# Substitutions in a nanobody against UPF0102 protein C0617_16230

The target is the bacterial UPF0102 protein C0617_16230.

Target sequence: MTEERLSLGRWGEEQASRFLRRKGMKILDRNMRTPVGEIDIVARLGKTLVFVEVKTRSSDAFGSPQEAVGPAKQRQILRTAQWYLGAGKGRGLQPRFDVVAVRPGQGGAASIEHIEDAFGA

Starting nanobody, numbered sequentially along the chain: QWQLVESGGGLVQAGGSLRLSCTASGFTISNFDVGWYRQTAGNEREWVAFISVGGYAYYADSVKGRFTISRDNAKNTVYLQMNSLKPEDTAVYYCAAWEDDDEDDTAYWGQGTPVTVSS

Every structure and outcome here comes from computational prediction, with nothing measured at the bench.

## Step 1: Glu99 to Ser

The binder's Glu99, in CDR3, makes a backbone hydrogen bond to target Arg22. With serine here, predicted affinity rises, and the substitution is carried forward. Ser99 keeps the same bond, so the contacts do not explain the gain.

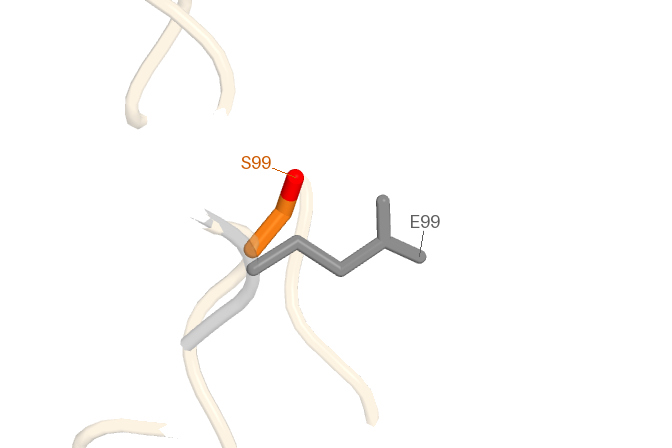
Glu99 to Ser, with the old side chain gray and the new one orange; target residues are blue in close-ups, but none is near enough to appear here. Dashes in these pictures mark polar contacts in a single prediction; the discussion ignores those that don't recur across predictions.

## Step 2: Tyr56 to Thr

Tyr56, in CDR2, lies against target Gly105, Ala110 and Ser111 and hydrogen bonds to the backbone of Gln106. The threonine variant ranks far worse than the best design so far and is dropped. It cannot be placed reliably on the target. Threonine keeps a hydroxyl, but probably lacks the reach and flat surface needed to cover these small strand residues.

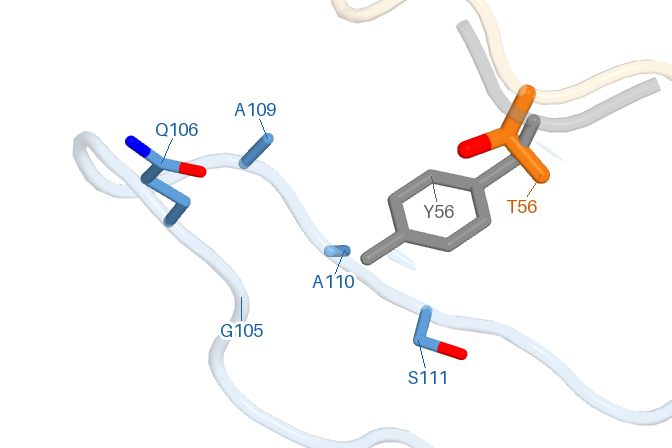
Tyr56 to Thr, beside target Gly105, Gln106, Ala110 and Ser111.

## Step 3: Tyr58 to Leu

Also in CDR2, Tyr58 rests on target Phe19 and Ile112 and hydrogen bonds to the Ile112 backbone. Predicted affinity falls sharply with leucine, so tyrosine stays. No dependable binding geometry emerges. Leucine is hydrophobic but has neither ring nor hydroxyl, which suggests that greasiness alone is insufficient here.

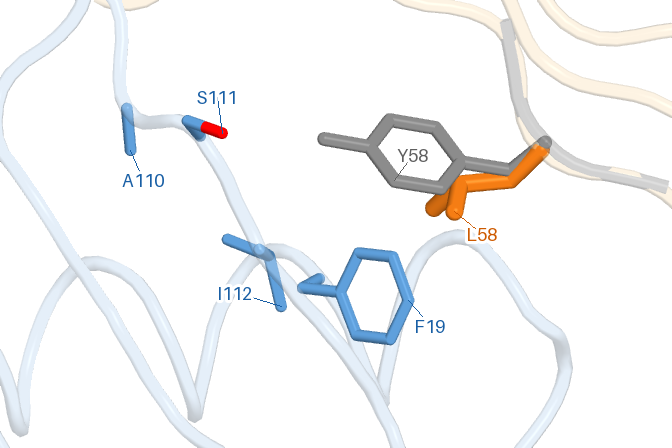
Tyr58 to Leu, overlaid on the earlier design's pose, with target Phe19 and Ile112.

## Step 4: Gly54 to Ser and Trp98 to Phe

Gly54 in CDR2 only grazes target Ala109, while Trp98 in CDR3 leans on target Arg22. The pair comes out behind in the prediction and is not kept.

Ser54 makes fuller contact with Ala109, and Phe98 still meets Arg22. Elsewhere, binder Asp105 gains a salt bridge to target Arg21, while binder Tyr56 loses its hydrogen bond to target Gln106. Serine may nudge CDR2, or the smaller ring may cover the arginine less well; the two effects cannot be separated.

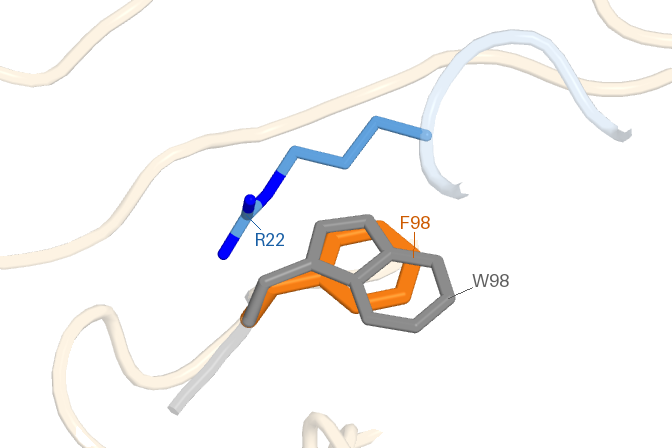
Trp98 to Phe, next to target Arg22.

## Step 5: Gly54 to Asn and Ser99 to Leu

Gly54 sits just within reach of target Ala109, and Ser99 bonds through its backbone to target Arg22. Together, the substitutions are predicted to weaken binding greatly, and both are discarded. The modelled complex is too uncertain to supply contacts. Both variants that replace Gly54 fare worse, hinting that the loop prefers glycine's small size or flexibility, but neither tests that alone.

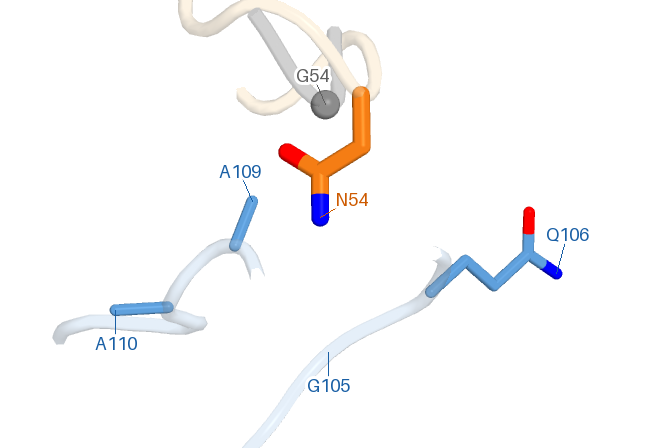
Gly54 to Asn, near target Gly105, Gln106, Ala109 and Ala110.

## Step 6: Tyr58 to Leu and Asp100 to Ser

Tyr58 spans target Phe19 and Ile112, while Asp100 in CDR3 holds target Arg18 through a salt bridge and a backbone hydrogen bond. This variant ranks far worse and is set aside. Its position on the target is unresolved. Leu58 already does similar damage alone, so the result says little about Ser100.

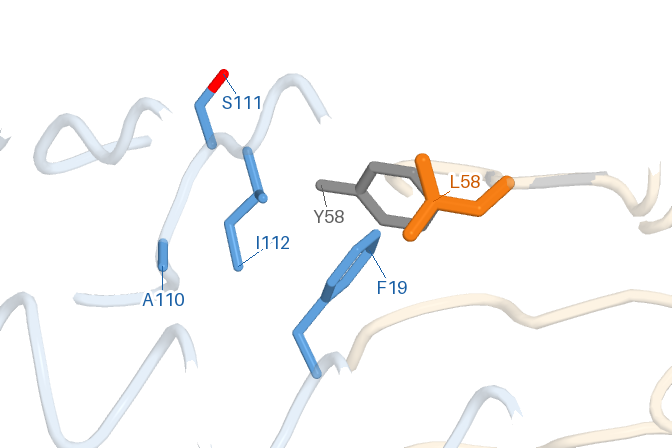
Tyr58 to Leu, superimposed on the earlier design's pose, near target Phe19 and Ile112.

## Step 7: Tyr58 to Asn and Asp104 to Ser

The tyrosine that meets target Phe19 and Ile112 now changes alongside Asp104, a CDR3 residue that brushes target Arg21. The combination is predicted to be strongly deleterious, leaving the best design so far unchanged. No trustworthy complex results. Asparagine can hydrogen bond, but is probably too short and polar to replace the ring. Any contribution from Ser104 is unknown.

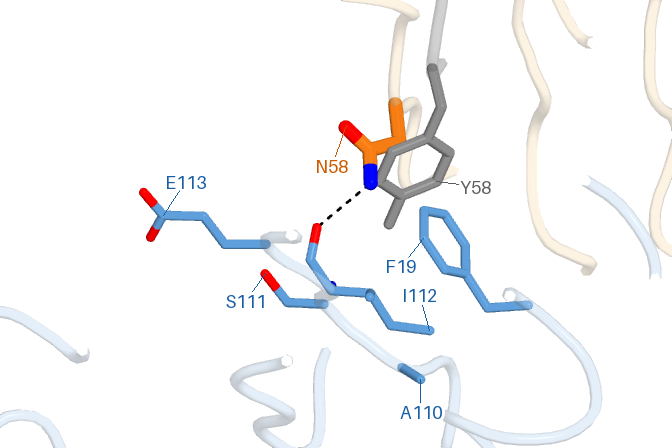
Tyr58 to Asn, with target Phe19, Ile112 and Glu113.

## Step 8: Asp33 to Gly and Phe50 to Leu

Asp33 in CDR1 sits against target Arg22 and forms a salt bridge with it, and Phe50 in CDR2 contacts target Phe19. Predicted affinity falls, and neither substitution is kept. Leu50 still touches Phe19, whereas Gly33 has no consistent partner. The missing salt bridge is a plausible cause, although losing the aromatic ring may also matter.

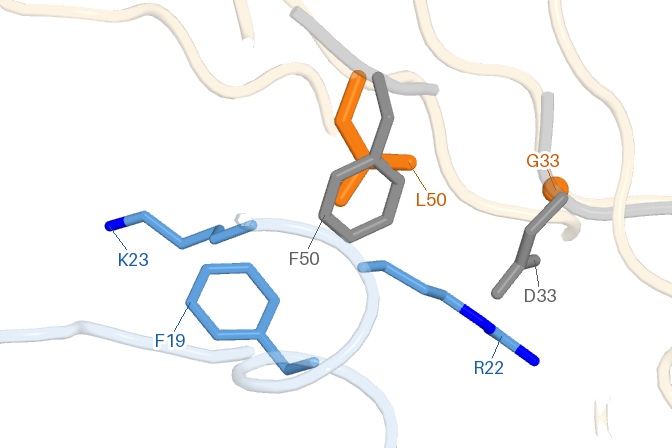
Phe50 to Leu and Asp33 to Gly, facing target Phe19, Arg22 and Lys23.

## Step 9: Asp33 to Ile

Here Asp33, a charged partner of target Arg22, changes alone. The variant comes out far behind in the prediction, so aspartate remains. There is no reliable arrangement to inspect, but isoleucine cannot pair with arginine's charge, and its branched bulk may crowd the site.

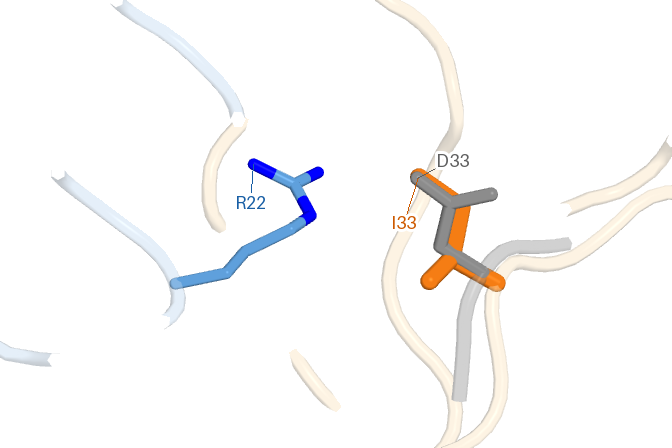
Asp33 to Ile, beside target Arg22.

## Step 10: Asp100 to Val

Asp100 engages target Arg18 with both a salt bridge and a backbone hydrogen bond. Valine is predicted to strengthen binding and joins Ser99 in the best design so far.

Val100 gives up the salt bridge but keeps the backbone bond, and binder Asp105 gains a salt bridge to target Arg21. Removing one charge from this very acidic loop may ease internal repulsion and help it settle. The new bridge is unlikely to be the whole explanation, since it also appears in step 4.

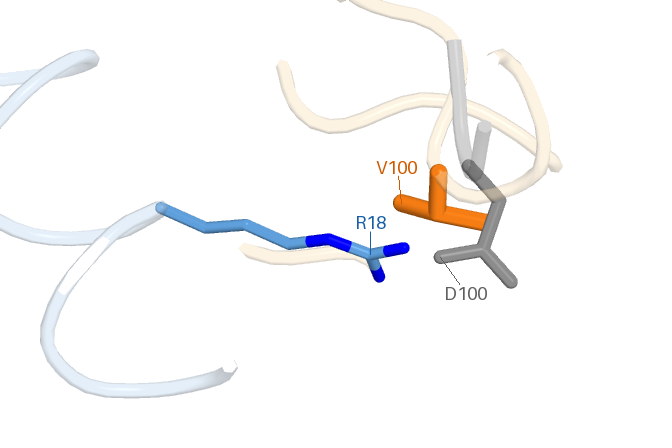
Asp100 to Val, beside target Arg18.

## Step 11: Phe50 to Asn and Asp105 to Arg

Phe50 lies against target Phe19 and Arg22, while Asp105 in CDR3 forms salt bridges with target Arg21 and Arg22. Predicted affinity falls steeply, and the pair is rejected. The binder finds no convincing placement. Arg105 would bring positive charge to an arginine-rich helix, and Asn50 would remove hydrophobic contact, so either could be responsible.

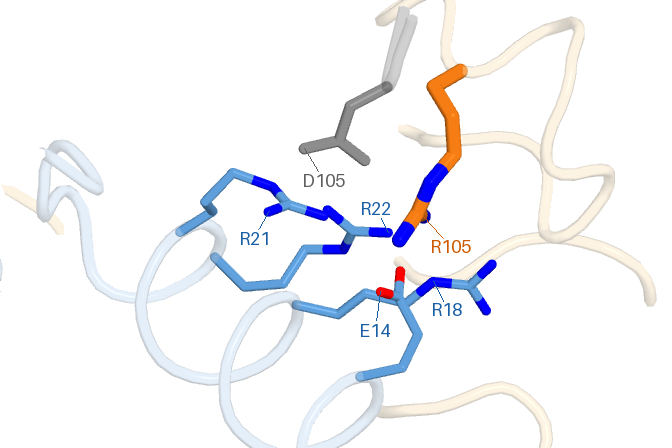
Asp105 to Arg, overlaid on the earlier design's pose, with target Glu14, Arg18, Arg21 and Arg22.

## Step 12: Ser99 to Asn and Val100 to Lys

At this point Ser99 only skims target Arg22, and Val100 makes its backbone hydrogen bond to target Arg18. The double substitution ranks better and becomes the best design so far.

Asn99 lightly touches Arg18, and Lys100 preserves the backbone bond. Arg18 also gains a hydrogen bond from the backbone of binder Asp102 and close contact with binder Asp105, while framework Tyr37 settles against Arg22. Since the main gains lie elsewhere, the benefit may come from a shift in loop shape or charge balance. Neither substitution can be credited alone.

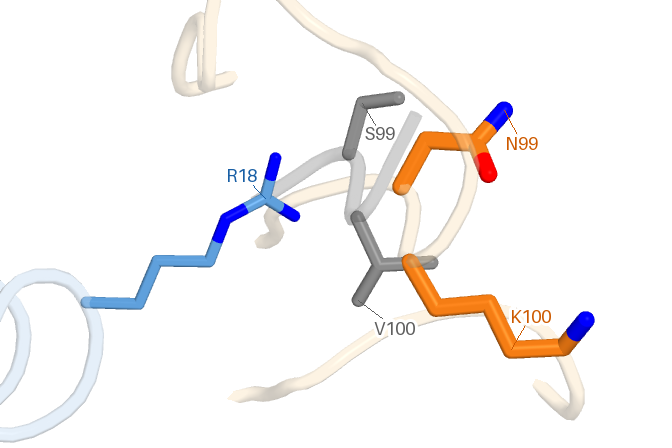
Val100 to Lys and Ser99 to Asn, near target Arg18.

## Step 13: Tyr56 to Lys and Asp102 to Asn

Tyr56 covers target Ala110 and Ser111, and Asp102 in CDR3 bonds through its backbone to target Arg18. This pair is predicted to weaken binding severely and is not retained. The resulting geometry is uncertain. Asparagine could in principle keep a backbone bond, so replacing the flat ring with flexible, charged lysine is the likelier cause, though unproven.

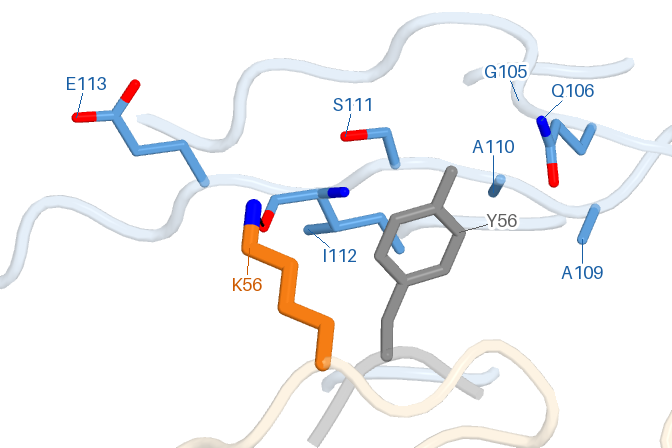
Tyr56 to Lys, among target residues including Gln106, Ala110 and Ser111.

## Step 14: Asp33 to Ile

This substitution returns, now with Asn99 and Lys100 present and Asp33 still paired with target Arg22. Again it ranks far worse and is dropped, with no credible complex. The altered CDR3 apparently cannot compensate for isoleucine here.

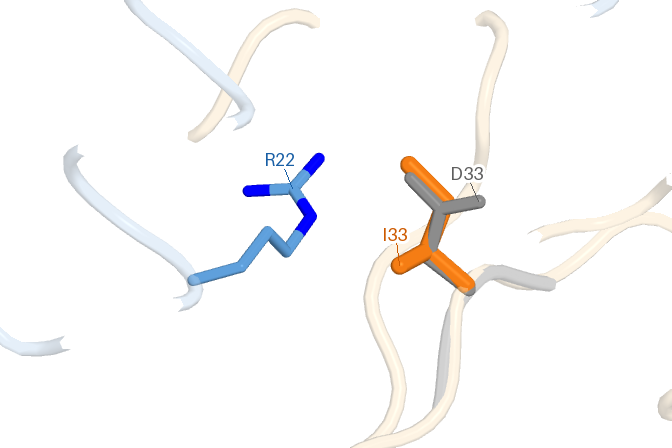
Asp33 to Ile, mapped onto the earlier design's pose, with target Arg22.

## Step 15: Tyr56 to Arg and Tyr58 to Lys

Between them, these tyrosines cover target Phe19 and the strand from Ala110 to Ile112. Replacing both is predicted to be highly deleterious, so both stay. The binder's placement becomes unreliable. Long, charged side chains probably suit this uncharged patch poorly, in line with the losses when either ring is removed alone.

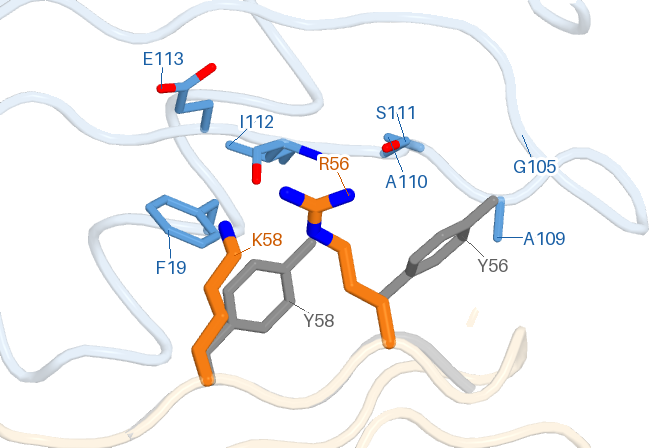
Tyr58 to Lys and Tyr56 to Arg, overlaid on the earlier design's pose, with target Phe19, Ala110, Ser111 and Ile112.

## Step 16: Tyr56 to Ile

Only the ring lying over target Ala110 and Ser111 changes here. The variant comes out behind in the prediction and is not adopted.

Ile56 makes just glancing contact with those residues. Binder Asp61 is no longer close to the like-charged target Glu116, but any relief is insufficient. As with threonine, a short branched side chain seems unable to match the ring's coverage.

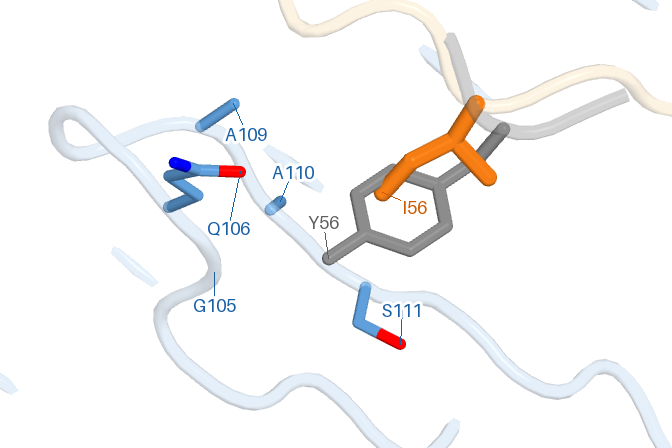
Tyr56 to Ile, facing target Ala109, Ala110 and Ser111.

## Step 17: Tyr58 to Ile

Tyr58 still contacts target Phe19 and Ile112 and bonds to the latter's backbone. With isoleucine, predicted affinity falls a long way, and tyrosine is retained. No contacts can be assigned with confidence. The result echoes leucine, suggesting that the site needs the ring, its hydroxyl or both.

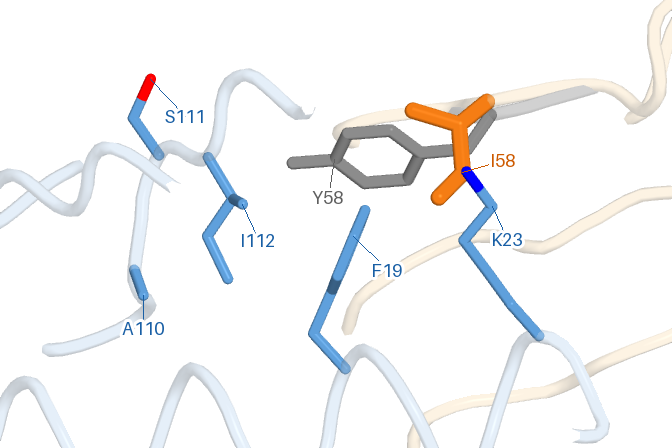
Tyr58 to Ile, superimposed on the earlier design's pose, near target Phe19, Lys23 and Ile112.

## Step 18: Phe50 to Gln and Tyr58 to Val

Both binder rings meet target Phe19, with Phe50 also reaching Arg22 and Tyr58 reaching Ile112. The variant ranks far worse and is discarded.

Gln50 hydrogen bonds to Arg22 but leaves Phe19. Val58 touches Phe19, as framework Trp47 now does, but loses Ile112. In CDR3, Asp102 loses its bond to target Arg18, and Asp105 its salt bridges to Arg18 and Arg21. Removing both rings may therefore disturb how the whole binder sits.

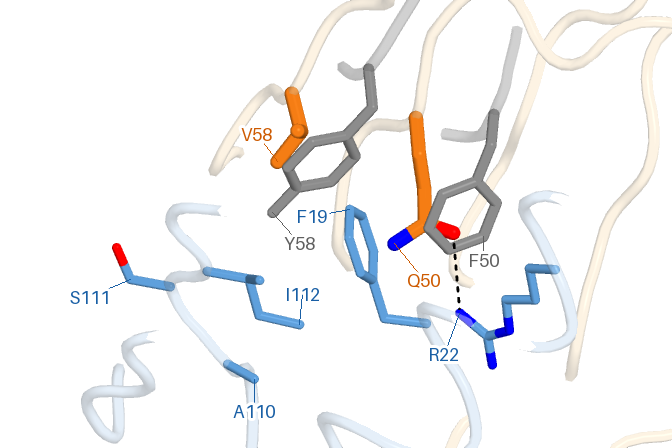
Tyr58 to Val and Phe50 to Gln, with target Phe19, Arg22 and Ile112.

## The resulting design and what the target wants

The best design overall comes from step 12. It differs from the start by Glu99 to Asn and Asp100 to Lys, ranks far better, and has a confidently predicted interface.

Final sequence: QWQLVESGGGLVQAGGSLRLSCTASGFTISNFDVGWYRQTAGNEREWVAFISVGGYAYYADSVKGRFTISRDNAKNTVYLQMNSLKPEDTAVYYCAAWNKDDEDDTAYWGQGTPVTVSS

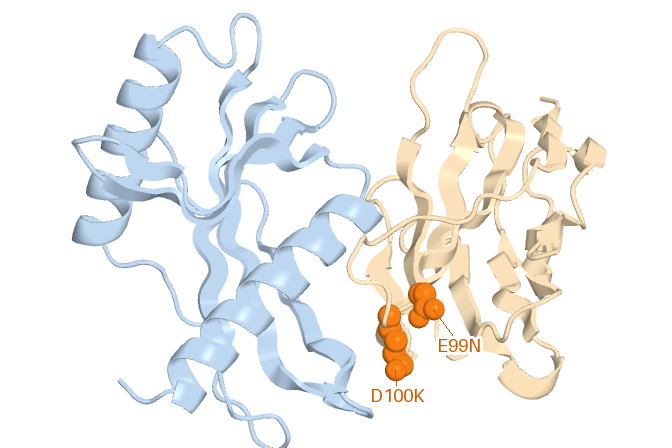
The final complex, with the target pale blue, the binder pale orange and the side chains that differ from the start as orange spheres.

The predictions favor aromatic side chains in CDR2. Tyr58 joins target Phe19 to the strand at Ile112, and Tyr56 covers target Ala110 and Ser111. Phe50 appears useful against target Phe19 and Arg22, although it only changes in paired substitutions.

Against the target's basic helix, they favor well-placed acids: binder Asp33 at Arg22 and, on less direct evidence, Asp105 among Arg18, Arg21 and Arg22. Binder Tyr37 and Trp98 also flank Arg22, and Trp47 meets target Lys23. Acids are not favored everywhere, however: binder positions 99 and 100 rank better without them, and position 100 holds Arg18 through its backbone with either valine or lysine.

The predictions argue against replacing either CDR2 tyrosine at the interface with aliphatic, small polar or basic residues, and against isoleucine at position 33. More tentatively, they favor keeping Gly54 and avoiding positive charge at position 105.